# Fitting a helical minibinder to a Panacea domain

How does a helix grip a surface made of exposed strands and a loop? This site on the antitoxin SocA-like Panacea domain-containing protein from Ligilactobacillus ruminis mixes phenylalanines and isoleucines with a histidine, a serine and charged residues. A binder has to cover the greasy side chains without stranding their polar neighbours away from water.

Target sequence: MRIAIQEPIAVANFIIEIANENKKSITNLKLQKIMFFLQGYCLARYGEPIINGNFSKWKYGPVQVSVYDEFKIYASGPIAHLSSKIVKKDNKFEFVCEKLNLADKSIESELTAVVKKIMKKKPWELVDITHNHSSWKNFRSDIMNHEAIDYSYEEIESCYKDNVDLLGLQ

Starting minibinder, 83 residues: MSEDEEEEEIARKILRRKVRKVLREIAEEDGIELTESDVLYLANLMVNRLDPGVVARYAGGTIPESVKADLRQLVVLLAEQRR

Nothing here is measured experimentally; the structures and binding effects are all computational predictions.

The starting binder makes contact through helices 2 and 4. They face the target's strand residues I86, F93 and F95 and its loop residues H81 and S84, while helix 2 also reaches helical I73 and Y74. Every mutation is on the binder, and each mutant is compared with the current lead, initially the starting design.

## Y to T at position 41 and R to H at position 82

Binder Y41, on helix 2, lies against target H81, S84 and F95 and hydrogen bonds to S84. R82, on helix 4, only grazes target H81. Here the pair sharply lowers predicted binding.

T41 keeps H81 and hydrogen bonds to target Y74, but loses S84 and F95. Binder L45 also leaves S84, and Q73 loses its hydrogen bond to the target backbone. Since H82 stays marginal, the missing ring is the likelier cause, though this mutant cannot separate the two.

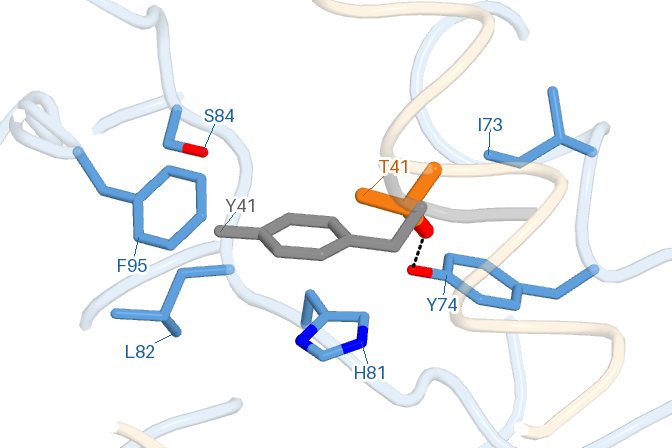
Y to T at position 41 near target Y74, H81, S84 and F95, with the old side chain gray, the new one orange and target residues blue. The close-ups each come from a single predicted structure, whose polar contacts are dashed; the text follows the consensus of the predictions, so the two can differ.

## Q to F at position 73

Binder Q73, on helix 4, rests on target F93 and hydrogen bonds to its backbone. For binding to the target, the mutation is predicted to be very harmful.

F73 touches target K92 and F93, but its side chain cannot make that hydrogen bond. A bulky nonpolar ring may be a poor partner for exposed strand backbone.

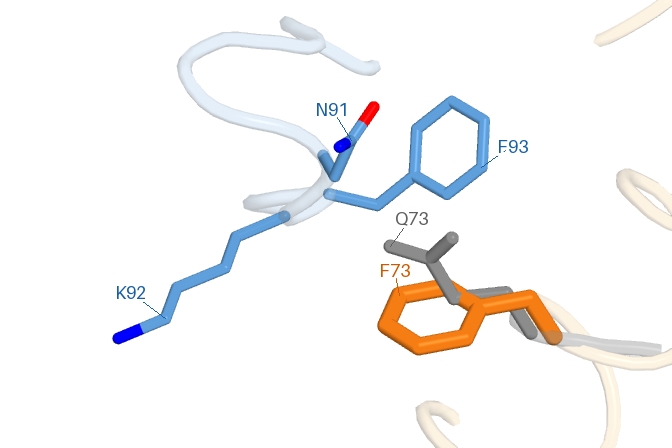
Q to F at position 73, beside target N91, K92 and F93.

## Y to S at position 41

This mutant puts a small hydroxyl side chain where tyrosine spans target H81, S84 and F95. In the computational screen, it is predicted to weaken binding greatly.

The modelled complex is too uncertain to read contacts from. Presumably serine is too short to fill the space the ring occupies.

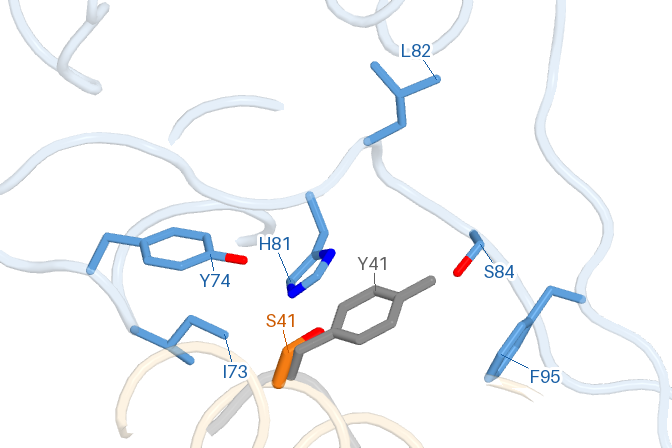
Y to S at position 41, with target H81, S84 and F95.

## Y to L at position 41

Leucine offers an aliphatic replacement for the ring that meets target H81, S84 and F95. Here the mutation lowers computed binding by a wide margin.

L41 reaches only H81, while binder L45 loses target S84 and binder L78 loses H81. Hydrophobicity alone seems insufficient, probably because leucine lacks a ring's reach and flat face.

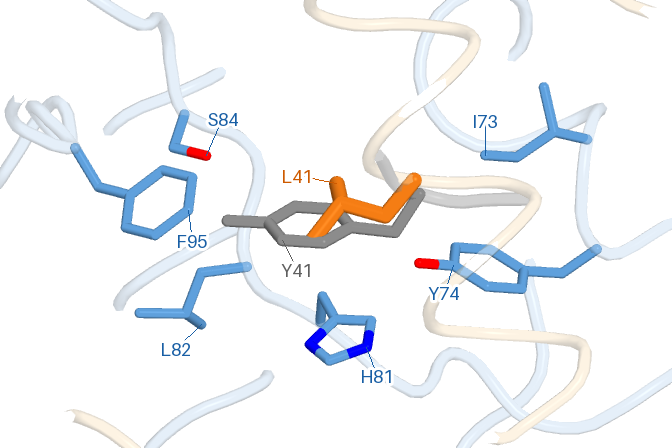
Y to L at position 41, with target H81, S84 and F95.

## L to I at position 74

Binder L74, on helix 4, sits against target I86 and F93. For modelled binding, moving the side chain's branch point is inconsequential, and the lead stays as it is.

I74 keeps both partners and adds target F95, while binder Q73 loses its backbone hydrogen bond. These changes may offset each other, or that bond may be worth little by itself.

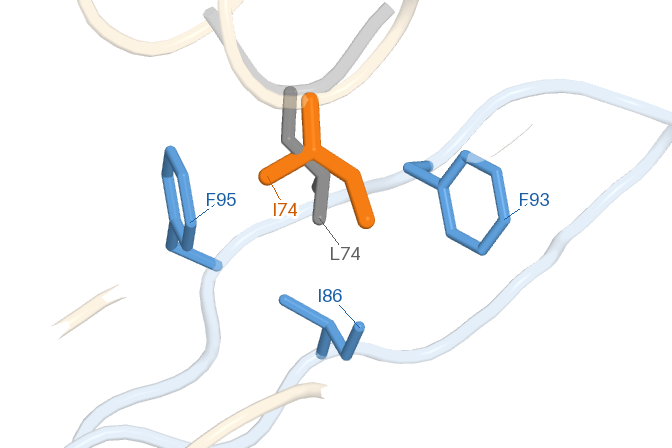
L to I at position 74, among target I86, F93 and F95.

## L to I at position 40

Binder L40, on helix 2, makes only glancing contact with target I73. The mutation is predicted to strengthen binding, and this mutant becomes the current lead.

I40 settles against both I73 and Y74 of the target. Branching nearer the backbone probably puts nonpolar bulk where this helical patch can use it.

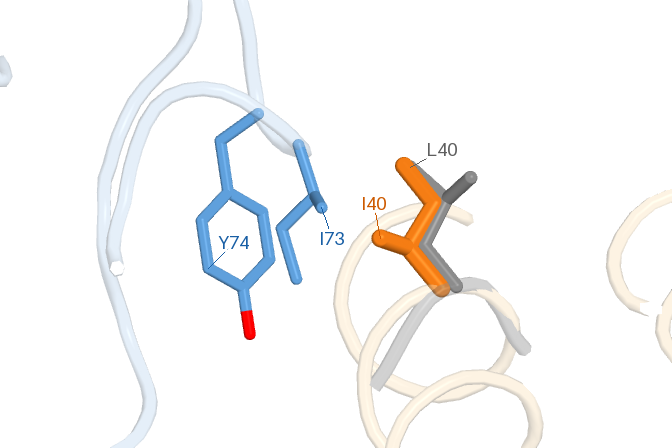
L to I at position 40, beside target I73 and Y74.

## V to N at position 19

Binder V19, on helix 1, has no consistent contact with the target. Here the mutation raises predicted binding, so N19 joins I40 in the current lead.

Asparagine makes no lasting contact either, so the interface contacts do not explain the gain.

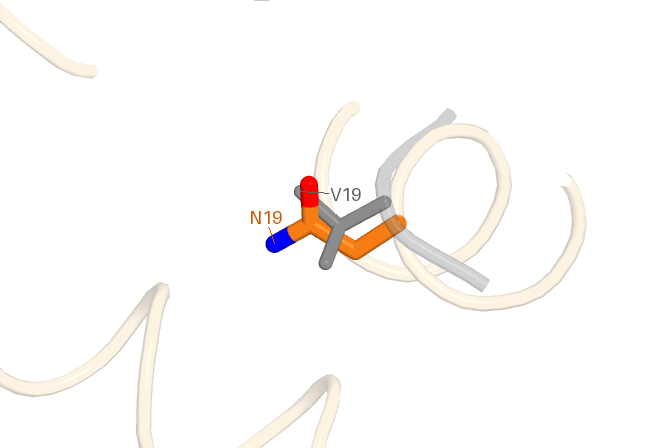
V to N at position 19, with no target residue near enough to draw.

## Y to R at position 41 and Q to R at position 81

Binder Y41 covers target H81, S84 and F95, and binder Q81, on helix 4, touches F95. For binding to the target, the two arginines are predicted to be very harmful.

R41 retains H81 and the hydrogen bond to S84 but loses F95, which R81 still touches. Elsewhere, binder S37 gains target Y74 and M46 gains F93, while binder I40, N44 and L45 lose Y74, I73 and S84, respectively. Either mutation could contribute, but keeping the S84 hydrogen bond is evidently not enough.

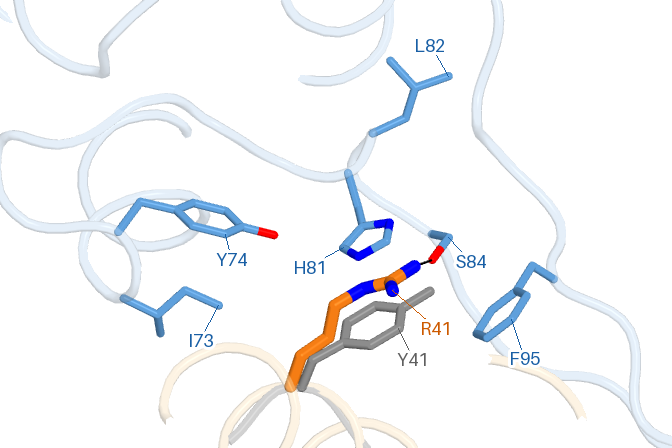
Y to R at position 41 near target H81, S84 and F95, with the old binder laid onto the new pose.

## R to Y at position 49 and Q to E at position 73

Binder R49, on helix 2, leans on target I86. In the current lead, Q73 touches target F93 without its original hydrogen bond. The screen predicts that this pair strengthens binding, and both mutations are carried forward.

Y49 covers F93 as well as I86, and E73 both touches F93 and hydrogen bonds to its backbone. A ring suits those nonpolar side chains, and a carboxylate can accept a bond from a backbone NH. Both are plausible contributors, but neither is tested alone.

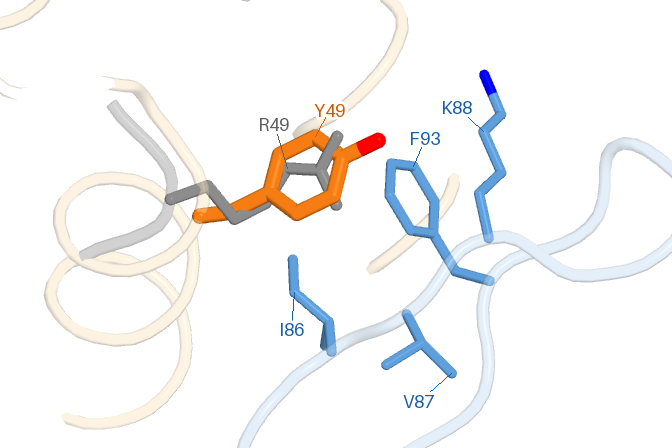
R to Y at position 49, with target I86, V87, K88 and F93.

## R to N at position 16 and Y to T at position 49

In the current lead, R16 reaches from helix 1 to target I73, and Y49 bridges target I86 and F93. Here the mutations lower computed binding.

N16 scarcely reaches I73, and T49 keeps only I86. Both shorter side chains appear to cover less nonpolar surface, so the loss could come from either or both.

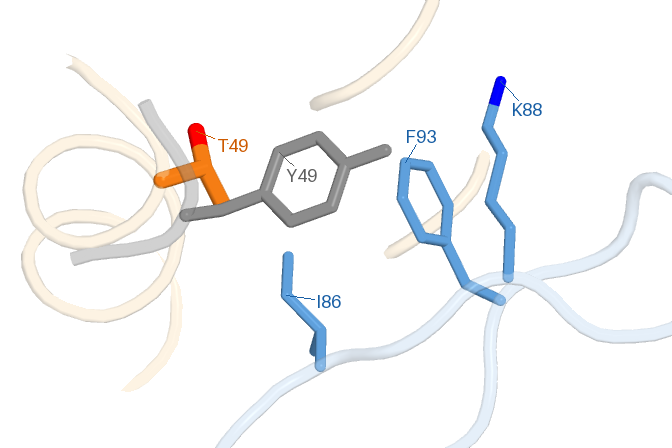
Y to T at position 49, with target I86, K88 and F93.

## Y to W at position 41

Tryptophan brings a larger ring system to tyrosine's place against target H81, S84 and F95. For predicted binding, it makes little difference, and the lead keeps Y41.

W41 preserves those contacts and the S84 hydrogen bond, and adds a bond to the backbone of target L82. Binder L78 loses target H81. The site seems to accept a bigger aromatic, with no net reward for the extra bond.

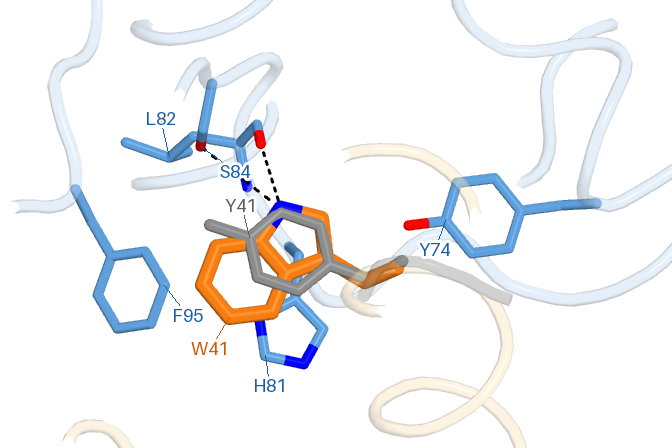
Y to W at position 41, with target H81, L82, S84 and F95.

## I to V at position 63

I63 lies in a binder loop and has no regular partner on the target. The mutation is predicted to leave binding about unchanged, and it is not adopted.

V63 also stays off the interface, which likely explains why losing a methyl group matters so little.

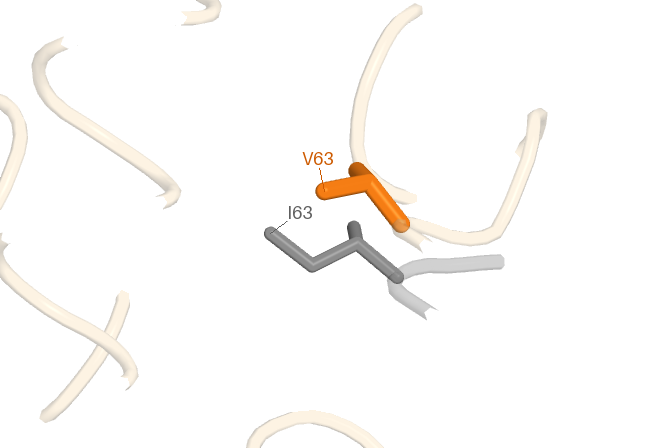
I to V at position 63, with no target residue close enough to show.

## A to G at position 27

Binder A27, on helix 1, makes no sustained target contact. Here glycine keeps modelled binding steady, and the lead retains alanine.

G27 gains no contact. Glycine generally destabilizes helices, but any such cost does not show in this comparison.

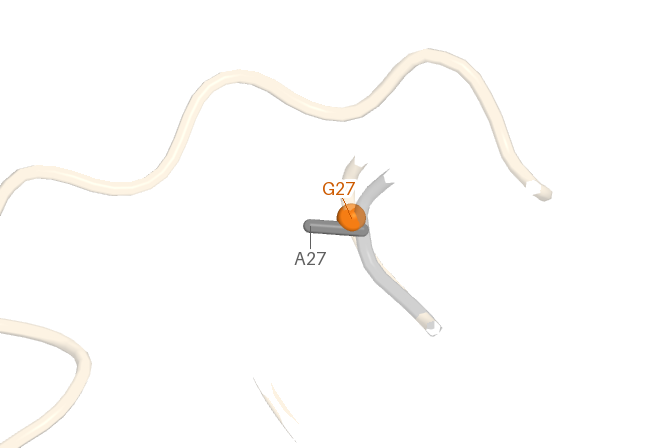
A to G at position 27, with no target residue within drawing range.

## I to M at position 40

Binder I40 rests on target I73 and Y74. For binding to the target, methionine is predicted to be harmful.

M40 holds only Y74, and binder R16 loses I73 too. Both leucine and methionine fare worse than isoleucine here, suggesting that its compact, beta-branched shape fits the patch better.

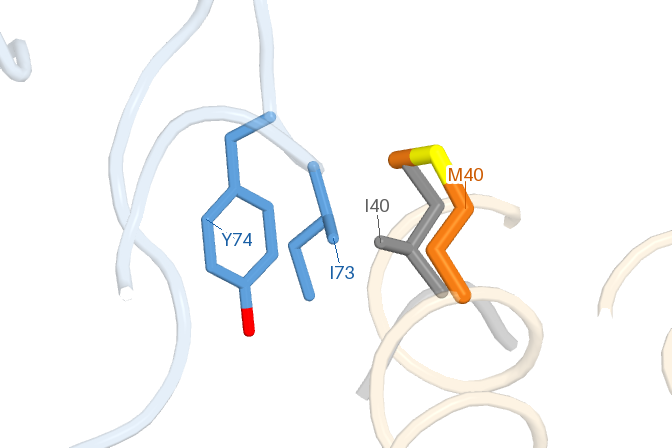
I to M at position 40, beside target I73 and Y74.

## L to E at position 74

This mutant places a carboxylate where binder L74 meets target I86 and F93. In the screen, it is predicted to weaken binding severely.

No reliable pose emerges, so the new contacts are unknown. Given that isoleucine is tolerated, the likely problem is the cost of burying a charge against nonpolar side chains.

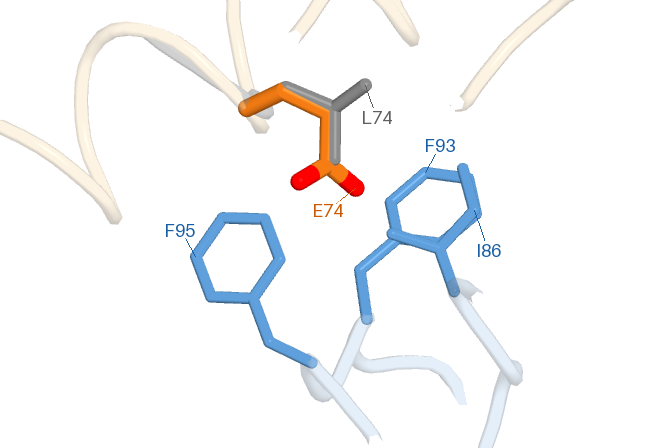
L to E at position 74 near target I86, F93 and F95, with the mutant laid onto the earlier design's pose.

## K to A at position 13 and Y to W at position 41

Binder K13, on helix 1, has no persistent target contact, whereas Y41 engages target H81, S84 and F95. Here the pair keeps predicted binding steady, and neither mutation is retained.

A13 stays clear of the target. W41 again keeps tyrosine's contacts and bonds to the target L82 backbone, while binder L78 loses H81. The match with tryptophan alone suggests that position 13 contributes little.

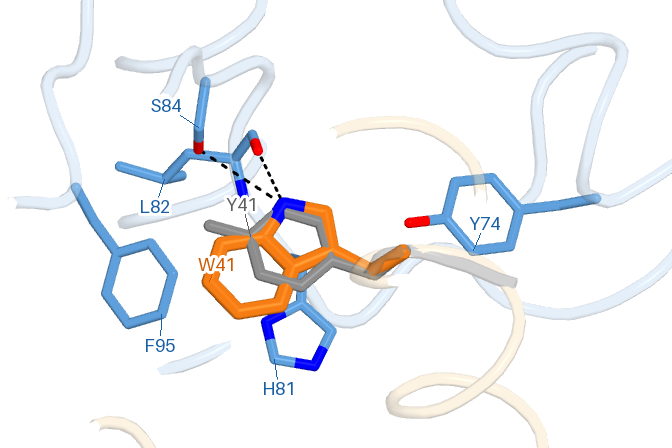
Y to W at position 41 in the double mutant, with target H81, L82, S84 and F95.

## Y to F at position 41

This mutation removes the hydroxyl from binder Y41, which hydrogen bonds to target S84 and also contacts H81 and F95. For computed binding, the change is inconsequential, so tyrosine stays.

F41 touches the same residues without the hydrogen bond, and binder L77 picks up target E94. This is the clearest sign that the ring matters more than the hydroxyl.

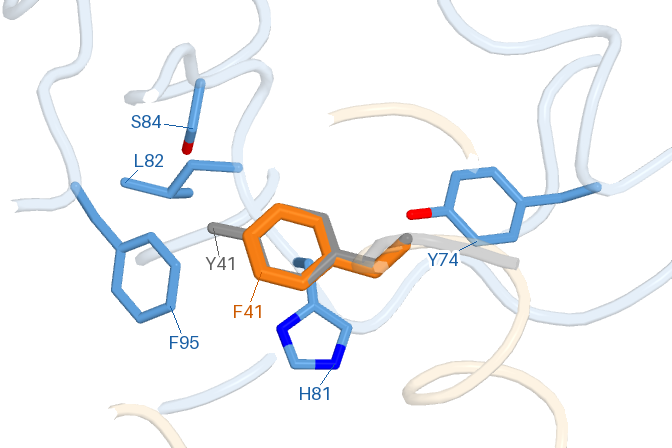
Y to F at position 41, with target H81, S84 and F95.

## What this target wants from a binder

The best design carries V to N at position 19, L to I at position 40, R to Y at position 49 and Q to E at position 73. It is predicted to bind far better than the start, and its interface is modelled with confidence.

Final sequence: MSEDEEEEEIARKILRRKNRKVLREIAEEDGIELTESDVIYLANLMVNYLDPGVVARYAGGTIPESVKADLRELVVLLAEQRR

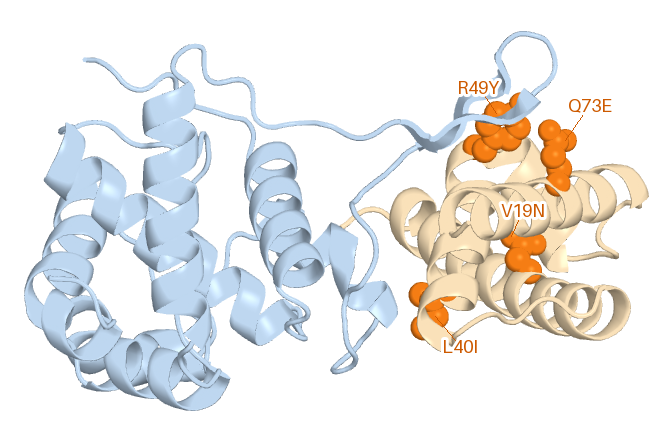
The whole final complex, with the target pale blue, the binder pale orange and side chains that differ from the start as orange spheres.

The predictions favor an aromatic ring at binder position 41, spanning target H81, S84 and F95. Tyrosine, phenylalanine and tryptophan serve about equally. They also favor leucine or isoleucine at position 74 against target I86 and F93, and isoleucine at position 40 against target I73 and Y74.

Around target F93, binder Y49 and E73 are favored as a pair, combining nonpolar cover with a backbone hydrogen bond. Binder N19 is favored for reasons the contacts do not reveal. Binder L42, L45 and L77 add nonpolar contact with the strands, and D38 hydrogen bonds to target H81, though no mutant tests these positions.

The predictions argue against nonaromatic residues at binder position 41, glutamate at 74, phenylalanine at 73, methionine at 40, and shortening 16 and 49 together. Overall, they favor side chains shaped to cover the target's exposed rings and isoleucines, and give little reason to trade that cover for a hydrogen bond.